The target was a bacterial carrier domain-containing protein.

Target sequence: MNKQHVIDDLYLIMKDDMQLPHMDQFHANARLNQDLYLDSVQFLQLLLNLELKKGYNIPDDALSGEAFVSVDSLAEFLLSLQQEAV

Starting minibinder sequence: QPKSYRLMKIPMPYEDENGVVEITNLFLVVDGKIYEVASEEGEILEPSHVPVSDDVVDVYYIDKNGKEHTTRVRV

Computed backbone of the complex, before any changes:
């Protein structure tokens, strides 16, 4: 698993499972709130779908504000969590 | 199977005229269903939950000023 794989998973979940609008604005540098219009509930839904449908490991207390800035920062954060898993 | 309970903090950066402000939301997740418990500027400390009955959960946390909060959530 690499960062691009995570970005691809984010796109698929957001577009196909959550059917979010504005997915033509999706790219690595897109800001999650300002460009893609995710709010905190939708962000949580994204994380839970990644766990359920893609098998990601997301501990309850691991999240930091840096993760919520952009697609790229979220992908980096998610990747780091998978690499720390036992 | 017993119900699955999760408390999750979601910190989101927001820009205003004075710079970036972090708003942290506290969510209770019960068997995949999401309940918003709190929204605080800055940190939410020591969140915990106690199921009171089959359909009621008490959620506790401390805000950045040390004030204790208790919210009863019907699930």
């Amino acid at each position: 698993m690499n960062k691009q794989h995570v970005i691809d998973d984010l796109y698929l979940i957001m577009k196909d499972d959550m059917q979010l609008p504005h997915m033509d604005q999706f790219h690595a540098n897109a800001r999650l709130n300002q460009d893609l219009y995710l709010d905190s509930v939708q962000f949580l839904q994204l994380l839970l779908n990644l766990e359920l449908k893609k098998g990601y490991n997301i501990p309850d207390d691991a999240l930091s504000g840096e993760a919520f800035v952009s697609v790229d920062s979220l992908a980096e954060f998610l990747l780091s969590l998978q690499q720390e898993a036992v | 199977q017993p119900k699955s309970y999760r408390l999750m903090k979601i910190p989101m950066p927001y820009e205003d005229e004075n710079g970036v402000v972090e708003i942290t939301n506290l969510f209770l997740v019960v068997d995949g269903k999401i309940y918003e418990v709190a929204s605080e500027e800055g940190e939410i400390l020591e969140p915990s939950h106690v199921p009171v009955s089959d359909d009621v959960v008490d959620v506790y946390y401390i805000d950045k000023n040390g004030k204790e909060h208790t919210t009863r959530v019907r699930v």

All structures were computed, and every statement about binding rests on a predicted score for the interface rather than on a measurement.

The first mutant, I10V+F27Y+I34R, was predicted to impair binding severely relative to the starting design, which served as the reference. On binder strand 1, V10 kept target S40, F43 and L44 but no longer reached F68. On strand 2, Y27 added hydrogen bonds to target S40 and the V41 backbone. On strand 3, R34 placed a charge against target L44 and L48, a plausible but unisolated cost.

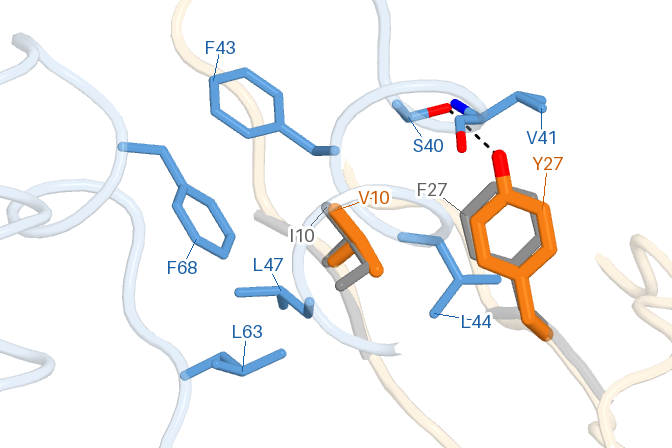
I10V and F27Y near target S40, V41, F43, L44 and F68, with old side chains in gray, new ones in orange and target residues in blue. Dashes in these pictures mark polar contacts in a single prediction; the text follows the consensus of the predictions, so the two can differ.

P11F underperformed in silico. The strand 1 proline had nestled against target L63, S64, G65 and F68, whereas phenylalanine retained only S64 and G65, and the neighbouring binder I10 shifted its contacts. The site appeared to suit a compact ring better than a projecting aromatic one.

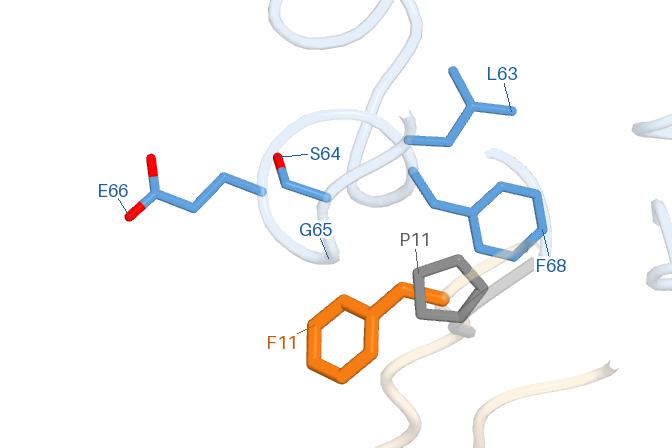
P11F beside target L63, S64, G65 and F68.

P13I+V29L+I34N was predicted to be neutral and was not retained. Binder I13 firmed up marginal contacts with target G65 and V69, and L29 did likewise with L44 and L48, while N34 gave up target Q45 and L48. Gains and losses may have cancelled.

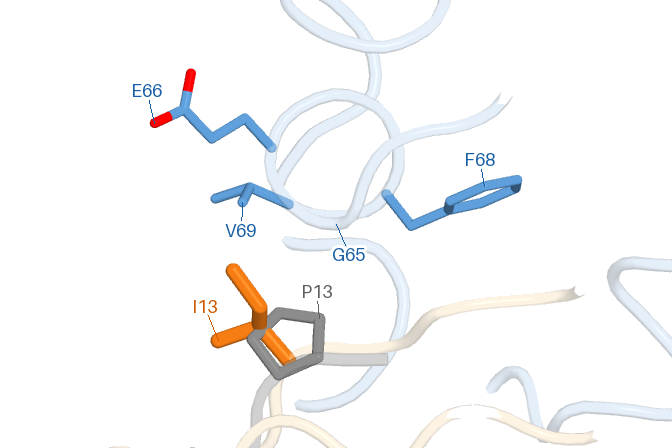
P13I near target G65, F68 and V69.

With R6T+P11Y+M12W, the modelled interface deteriorated sharply. Threonine removed the salt bridges from binder R6 to target E51 and D60, along with a hydrogen bond to the I58 backbone, and Y11 touched only target G65. W12 reached a broader target patch comprising L32, N33, L38, D39, S40 and F43, but any benefit was presumably outweighed by the other changes on strand 1.

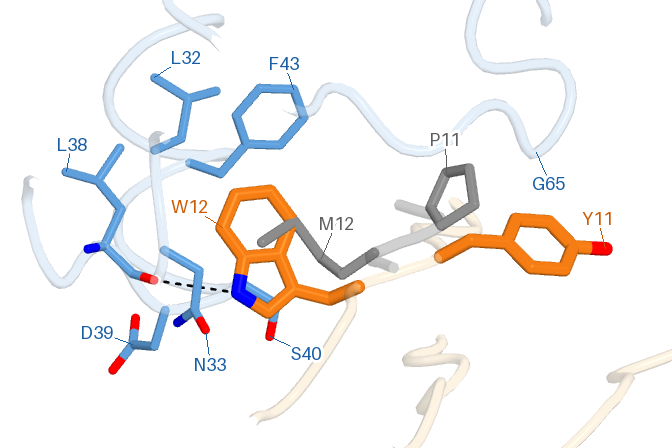
M12W and P11Y with target L32, N33, L38, F43 and G65.

P47A left the score essentially unchanged, and the reference stood. Neither residue at this binder loop position made steady contact with the target, and the loss of a contact between binder I34 and target Q45 seemed to matter little.

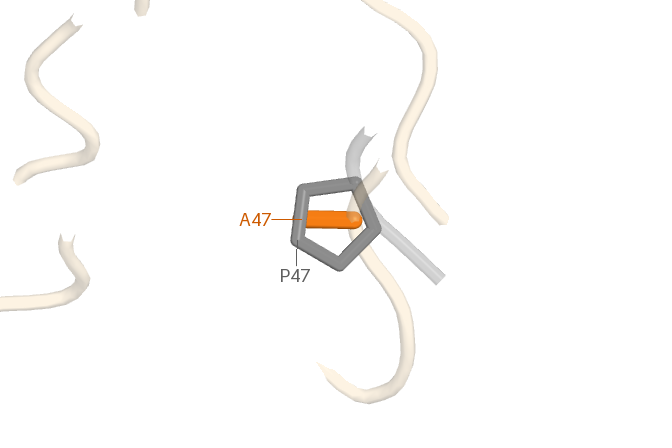
P47A, with no target residue close enough to be drawn.

Y14S+N25Y+V29W was far inferior by the score. Binder N25 had hydrogen-bonded to target S40, while Y14 had grazed target N33, and V29 target L44 and L48. None of the replacements engaged the target steadily, so the added bulk on strand 2 sacrificed a polar interaction without supplying new packing.

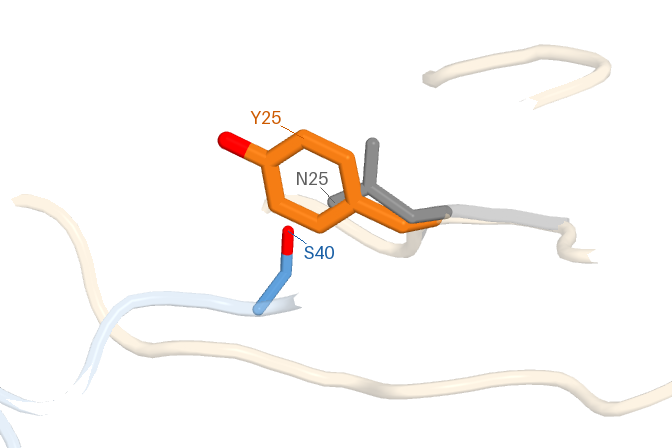
N25Y beside target S40.

I10M+P11A+E22Q was predicted to be strongly deleterious. Binder M10 preserved most of the isoleucine's contacts, and position 22 lost only a faint one with target G65. A11 formed a backbone hydrogen bond with G65 but surrendered the proline's packing against target L63, S64, G65 and F68, probably the more important change.

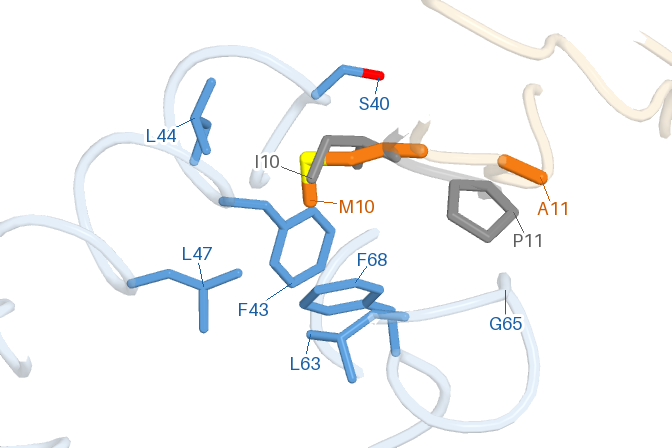
I10M and P11A among target F43, L44, L63, G65 and F68.

I10W+E15H+E22Q also underperformed by a wide margin in silico. Binder positions 15 and 22 lay at the fringe of the interface, whereas W10 exchanged target L44 for L63 at its centre. Binder P11 lost target F68 and binder N25 lost its hydrogen bond to S40, suggesting that the large indole disturbed the surrounding fit.

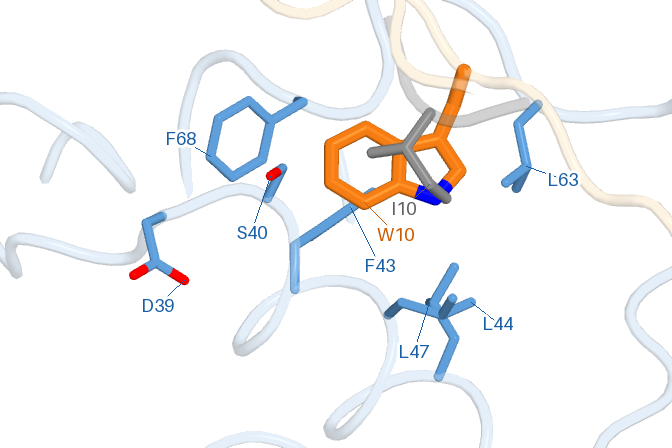
I10W among target S40, F43, L44, L63 and F68.

On its own, I10Y was predicted to impair binding greatly. Tyrosine contacted target F43, L44, L63 and F68 but left S40, and binder P11 again parted from F68. Since tryptophan had affected the proline similarly, this hydrophobic site probably lacked room for a large aromatic side chain.

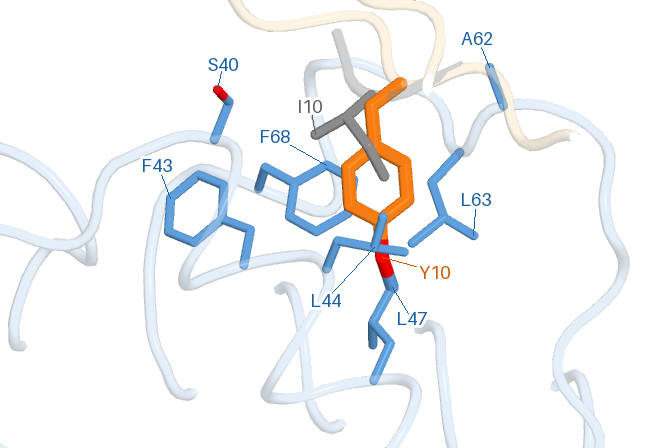
I10Y among target F43, L44, L63 and F68.

The score placed M8R+I10L+V50T below the reference. Binder R8 formed salt bridges with target E51 and D60 and a hydrogen bond to the I58 backbone, all partners already served by binder R6, so it may have added little. L10 traded target S40 and F68 for L63, and position 50 on strand 4 made no steady contact. The contacts did not single out a cause.

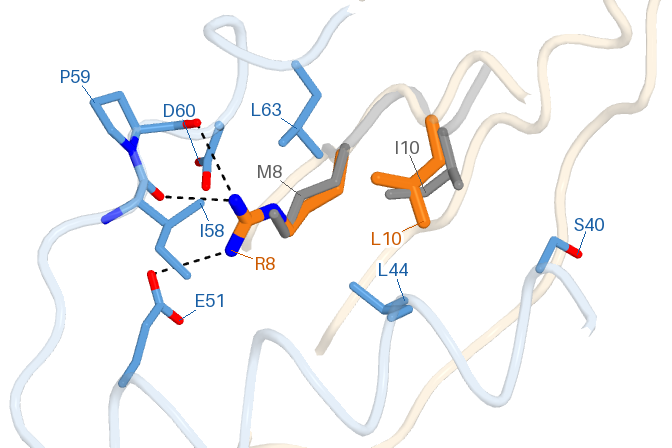
I10L and M8R near target L44, E51, I58, D60 and L63.

The modelled interface deteriorated markedly with P11I+E22A+F27W. Binder W27 met the same target residues as phenylalanine, namely S40, V41 and L44, and A22 lost only a marginal contact. I11 kept just target S64, while binder I10 and M12 both withdrew from F68. Removal of the proline was again the likeliest explanation.

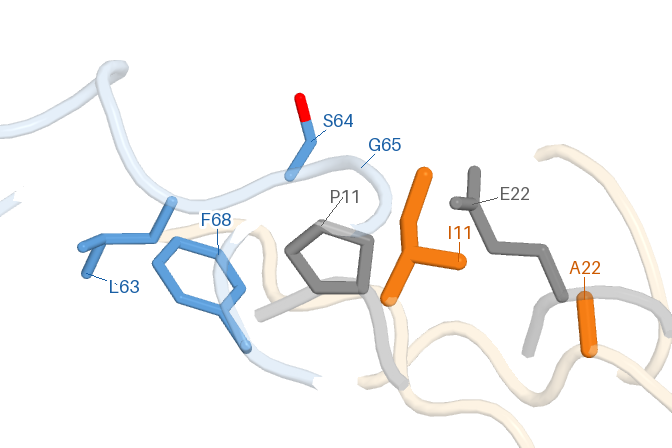
P11I and E22A near target L63, S64, G65 and F68.

E15I made no appreciable difference in silico and was not carried forward. Isoleucine rested against target Q34, which the glutamate had only brushed, but a nonpolar contact with this polar residue apparently offered little.

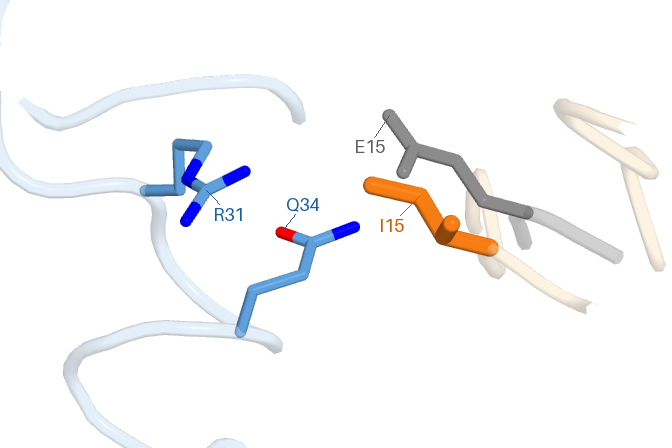
E15I beside target R31 and Q34.

I10V+M12F+E36K was predicted to improve binding and became the reference. Where binder M12 had touched target S40 and F68, F12 spread across L32, N33, L38, D39, S40 and F43, a patch whose leucines and phenylalanine suit an aromatic ring. The smaller V10 contacted target F43 and L63, and K36 on strand 3 gained a hydrogen bond to target S40. Elsewhere on strand 1, binder M8 gained target L48 and D60, and binder K9 formed a backbone hydrogen bond with D60. The phenylalanine was a plausible source of the gain, perhaps with valine giving the strand room to settle, although neither was tested alone.

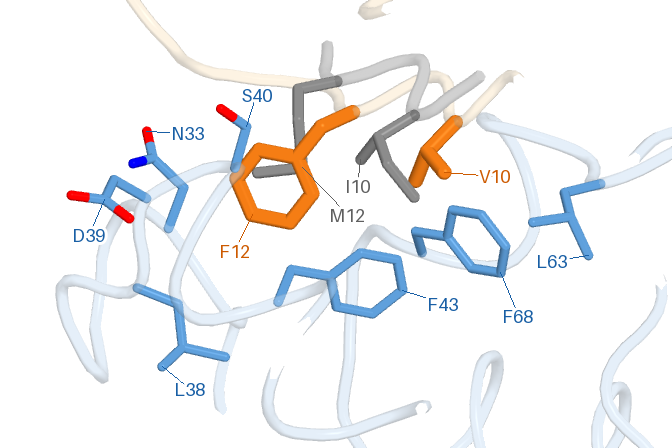
M12F and I10V among target N33, L38, D39, S40, F43 and L63.

Against this new reference, R6N+E22S+K36S was predicted to be highly deleterious. Binder N6 hydrogen-bonded to target D60 but could not replace the arginine's salt bridges or its bond to the I58 backbone, and the backbone link from binder K9 to D60 disappeared. S22 lost faint contacts, and S36 lost the bond to target S40. As with R6T, the result suggested that the target's acidic patch favored a long, positively charged partner.

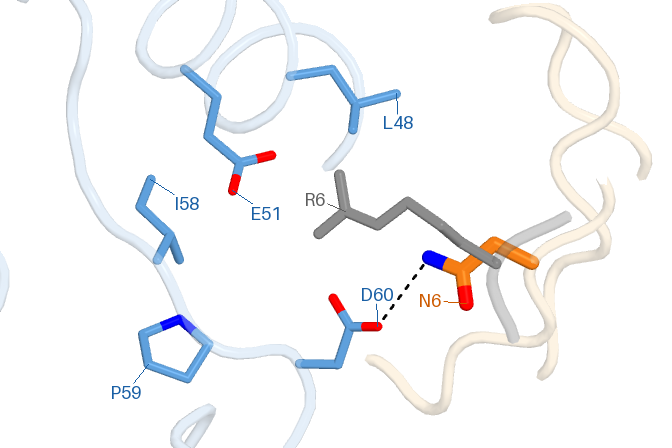
R6N near target E51, I58 and D60.

E15K+N25Y+F27Y was inferior by the score. Binder position 15 lost a backbone hydrogen bond to target N33, and Y25 touched target S40 without the asparagine's hydrogen bond. Y27 again bonded to target S40 and the V41 backbone, but binder M8 and K9 came away from D60. The new hydroxyl interactions seemingly did not compensate for a less closely seated strand 1.

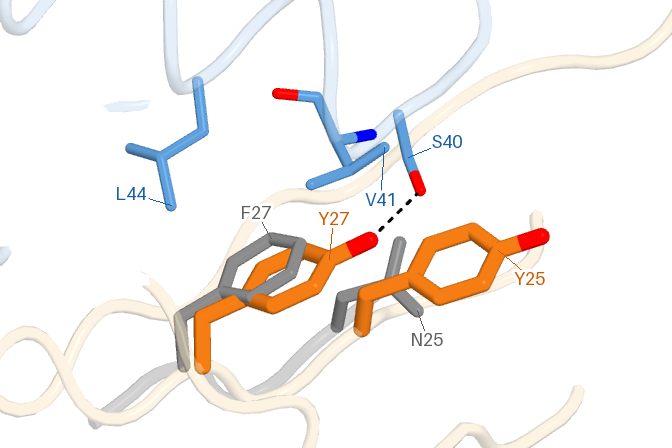
F27Y and N25Y beside target S40, V41 and L44.

K36E outperformed the reference in silico and replaced it. Restoring the original glutamate removed the hydrogen bond to target S40 and left only a glancing contact with V41, while binder Y14 gained target D39 and binder V10 lost L63. These contacts did not clearly explain the gain. The reversion nevertheless showed that the lysine had been a liability despite its hydrogen bond, and that the earlier improvement belonged to I10V+M12F.

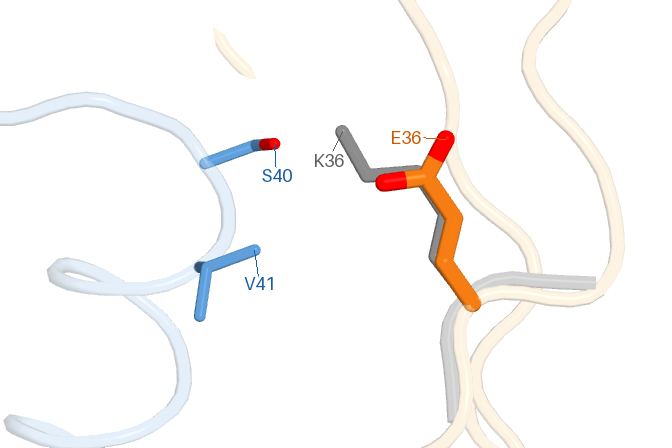
K36E near target S40 and V41.

P11A+E15K+E22D caused a steep deterioration of the modelled interface. Binder A11 made a backbone hydrogen bond with target L63 and still touched S64, but lost G65 and F68. In the reference, binder E15 had formed a salt bridge with target R31, and lysine replaced that attraction with a like charge. D22 lost only peripheral contacts, so positions 11 and 15 were the more probable causes.

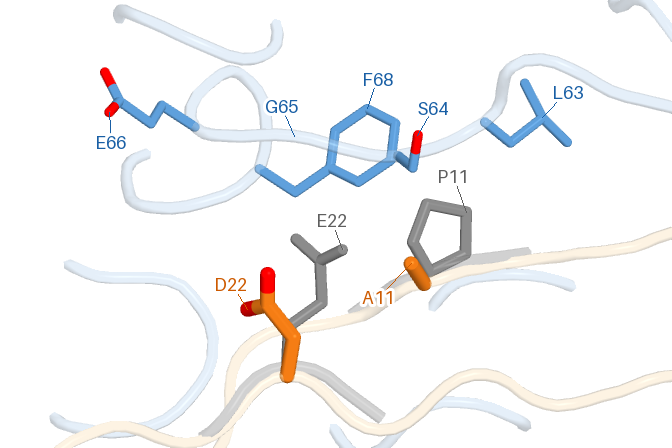
P11A and E22D near target L63, S64, G65, E66 and F68.

L7F+K9Q+I34F was predicted to impair binding drastically. Previously, binder L7 had skimmed target D60, K9 had paired with its backbone, and I34 had lain against target L44 and L48. The mutant could not be placed reliably on the target, so no structural cause could be assigned.

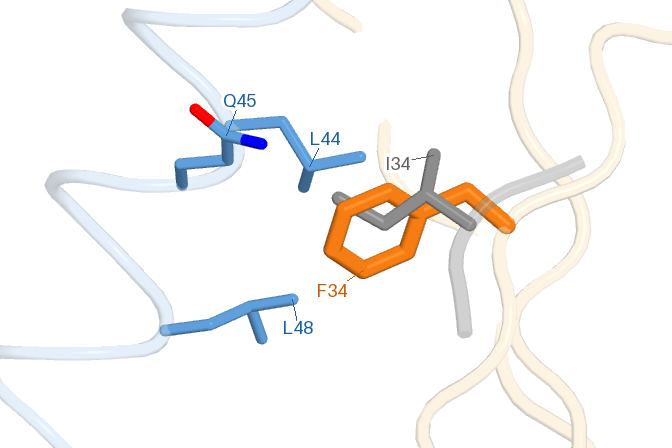
I34F with target L44, Q45 and L48.

L7F+K9S+P11N fell far short of the reference in silico. Binder F7 remained marginal to target D60, while the backbone hydrogen bond at position 9 moved from target D60 to L63. N11 bonded to the backbone of target L63 and G65 but kept only S64 among the proline's packing partners. As with alanine, added backbone hydrogen bonds appeared to be a poor exchange for the fit of the proline ring.

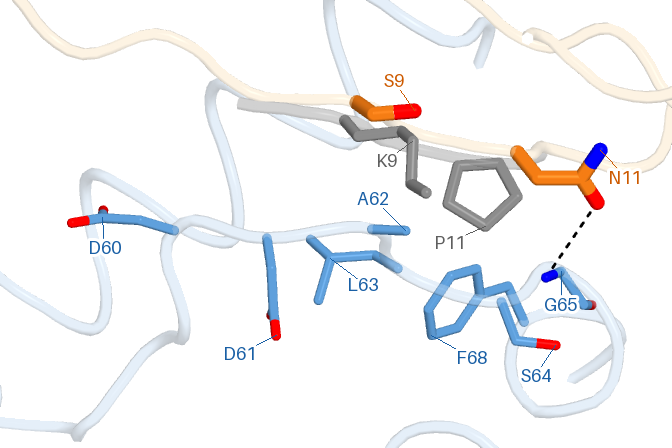
P11N and K9S along target D60, L63, S64, G65 and F68.

The best design overall was the reference obtained after K36E, which differed from the starting design only by I10V+M12F. It was far superior to the start by the score, and its interface was predicted with confidence.

Final sequence: QPKSYRLMKVPFPYEDENGVVEITNLFLVVDGKIYEVASEEGEILEPSHVPVSDDVVDVYYIDKNGKEHTTRVRV

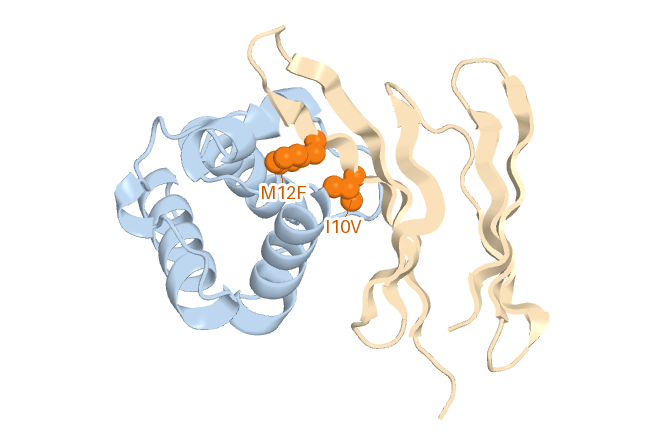
The whole final complex, with the target in pale blue, the binder in pale orange and the side chains introduced by I10V+M12F as orange spheres.

Taken together, the predictions favored a binder whose first strand carried most of the interface. This meant arginine at position 6 facing target E51 and D60, a modest aliphatic residue at 10 against target F43, and proline at 11 against target L63, S64, G65 and F68. Phenylalanine at 12, in combination with valine at 10, occupied the target patch around L32, L38 and F43. Support in the final model came from the backbone bond between binder K9 and target D60, and from the polar pairings of binder E15 with target R31 and of binder Y14 and N25 with target S40. Binder M8, F27, V29 and I34 covered the nonpolar face of the target helix bearing V41, L44 and L48.

The predictions most directly disfavored a large aromatic residue at binder position 10, replacement of P11 and lysine at 36. Loss of R6, tyrosine at 25 and larger rings at 27 also accompanied poorer scores, though only alongside other substitutions. Additional hydrogen bonds or salt bridges did not rescue mutants that disturbed the packing of strand 1, and the models favored preserving that close fit.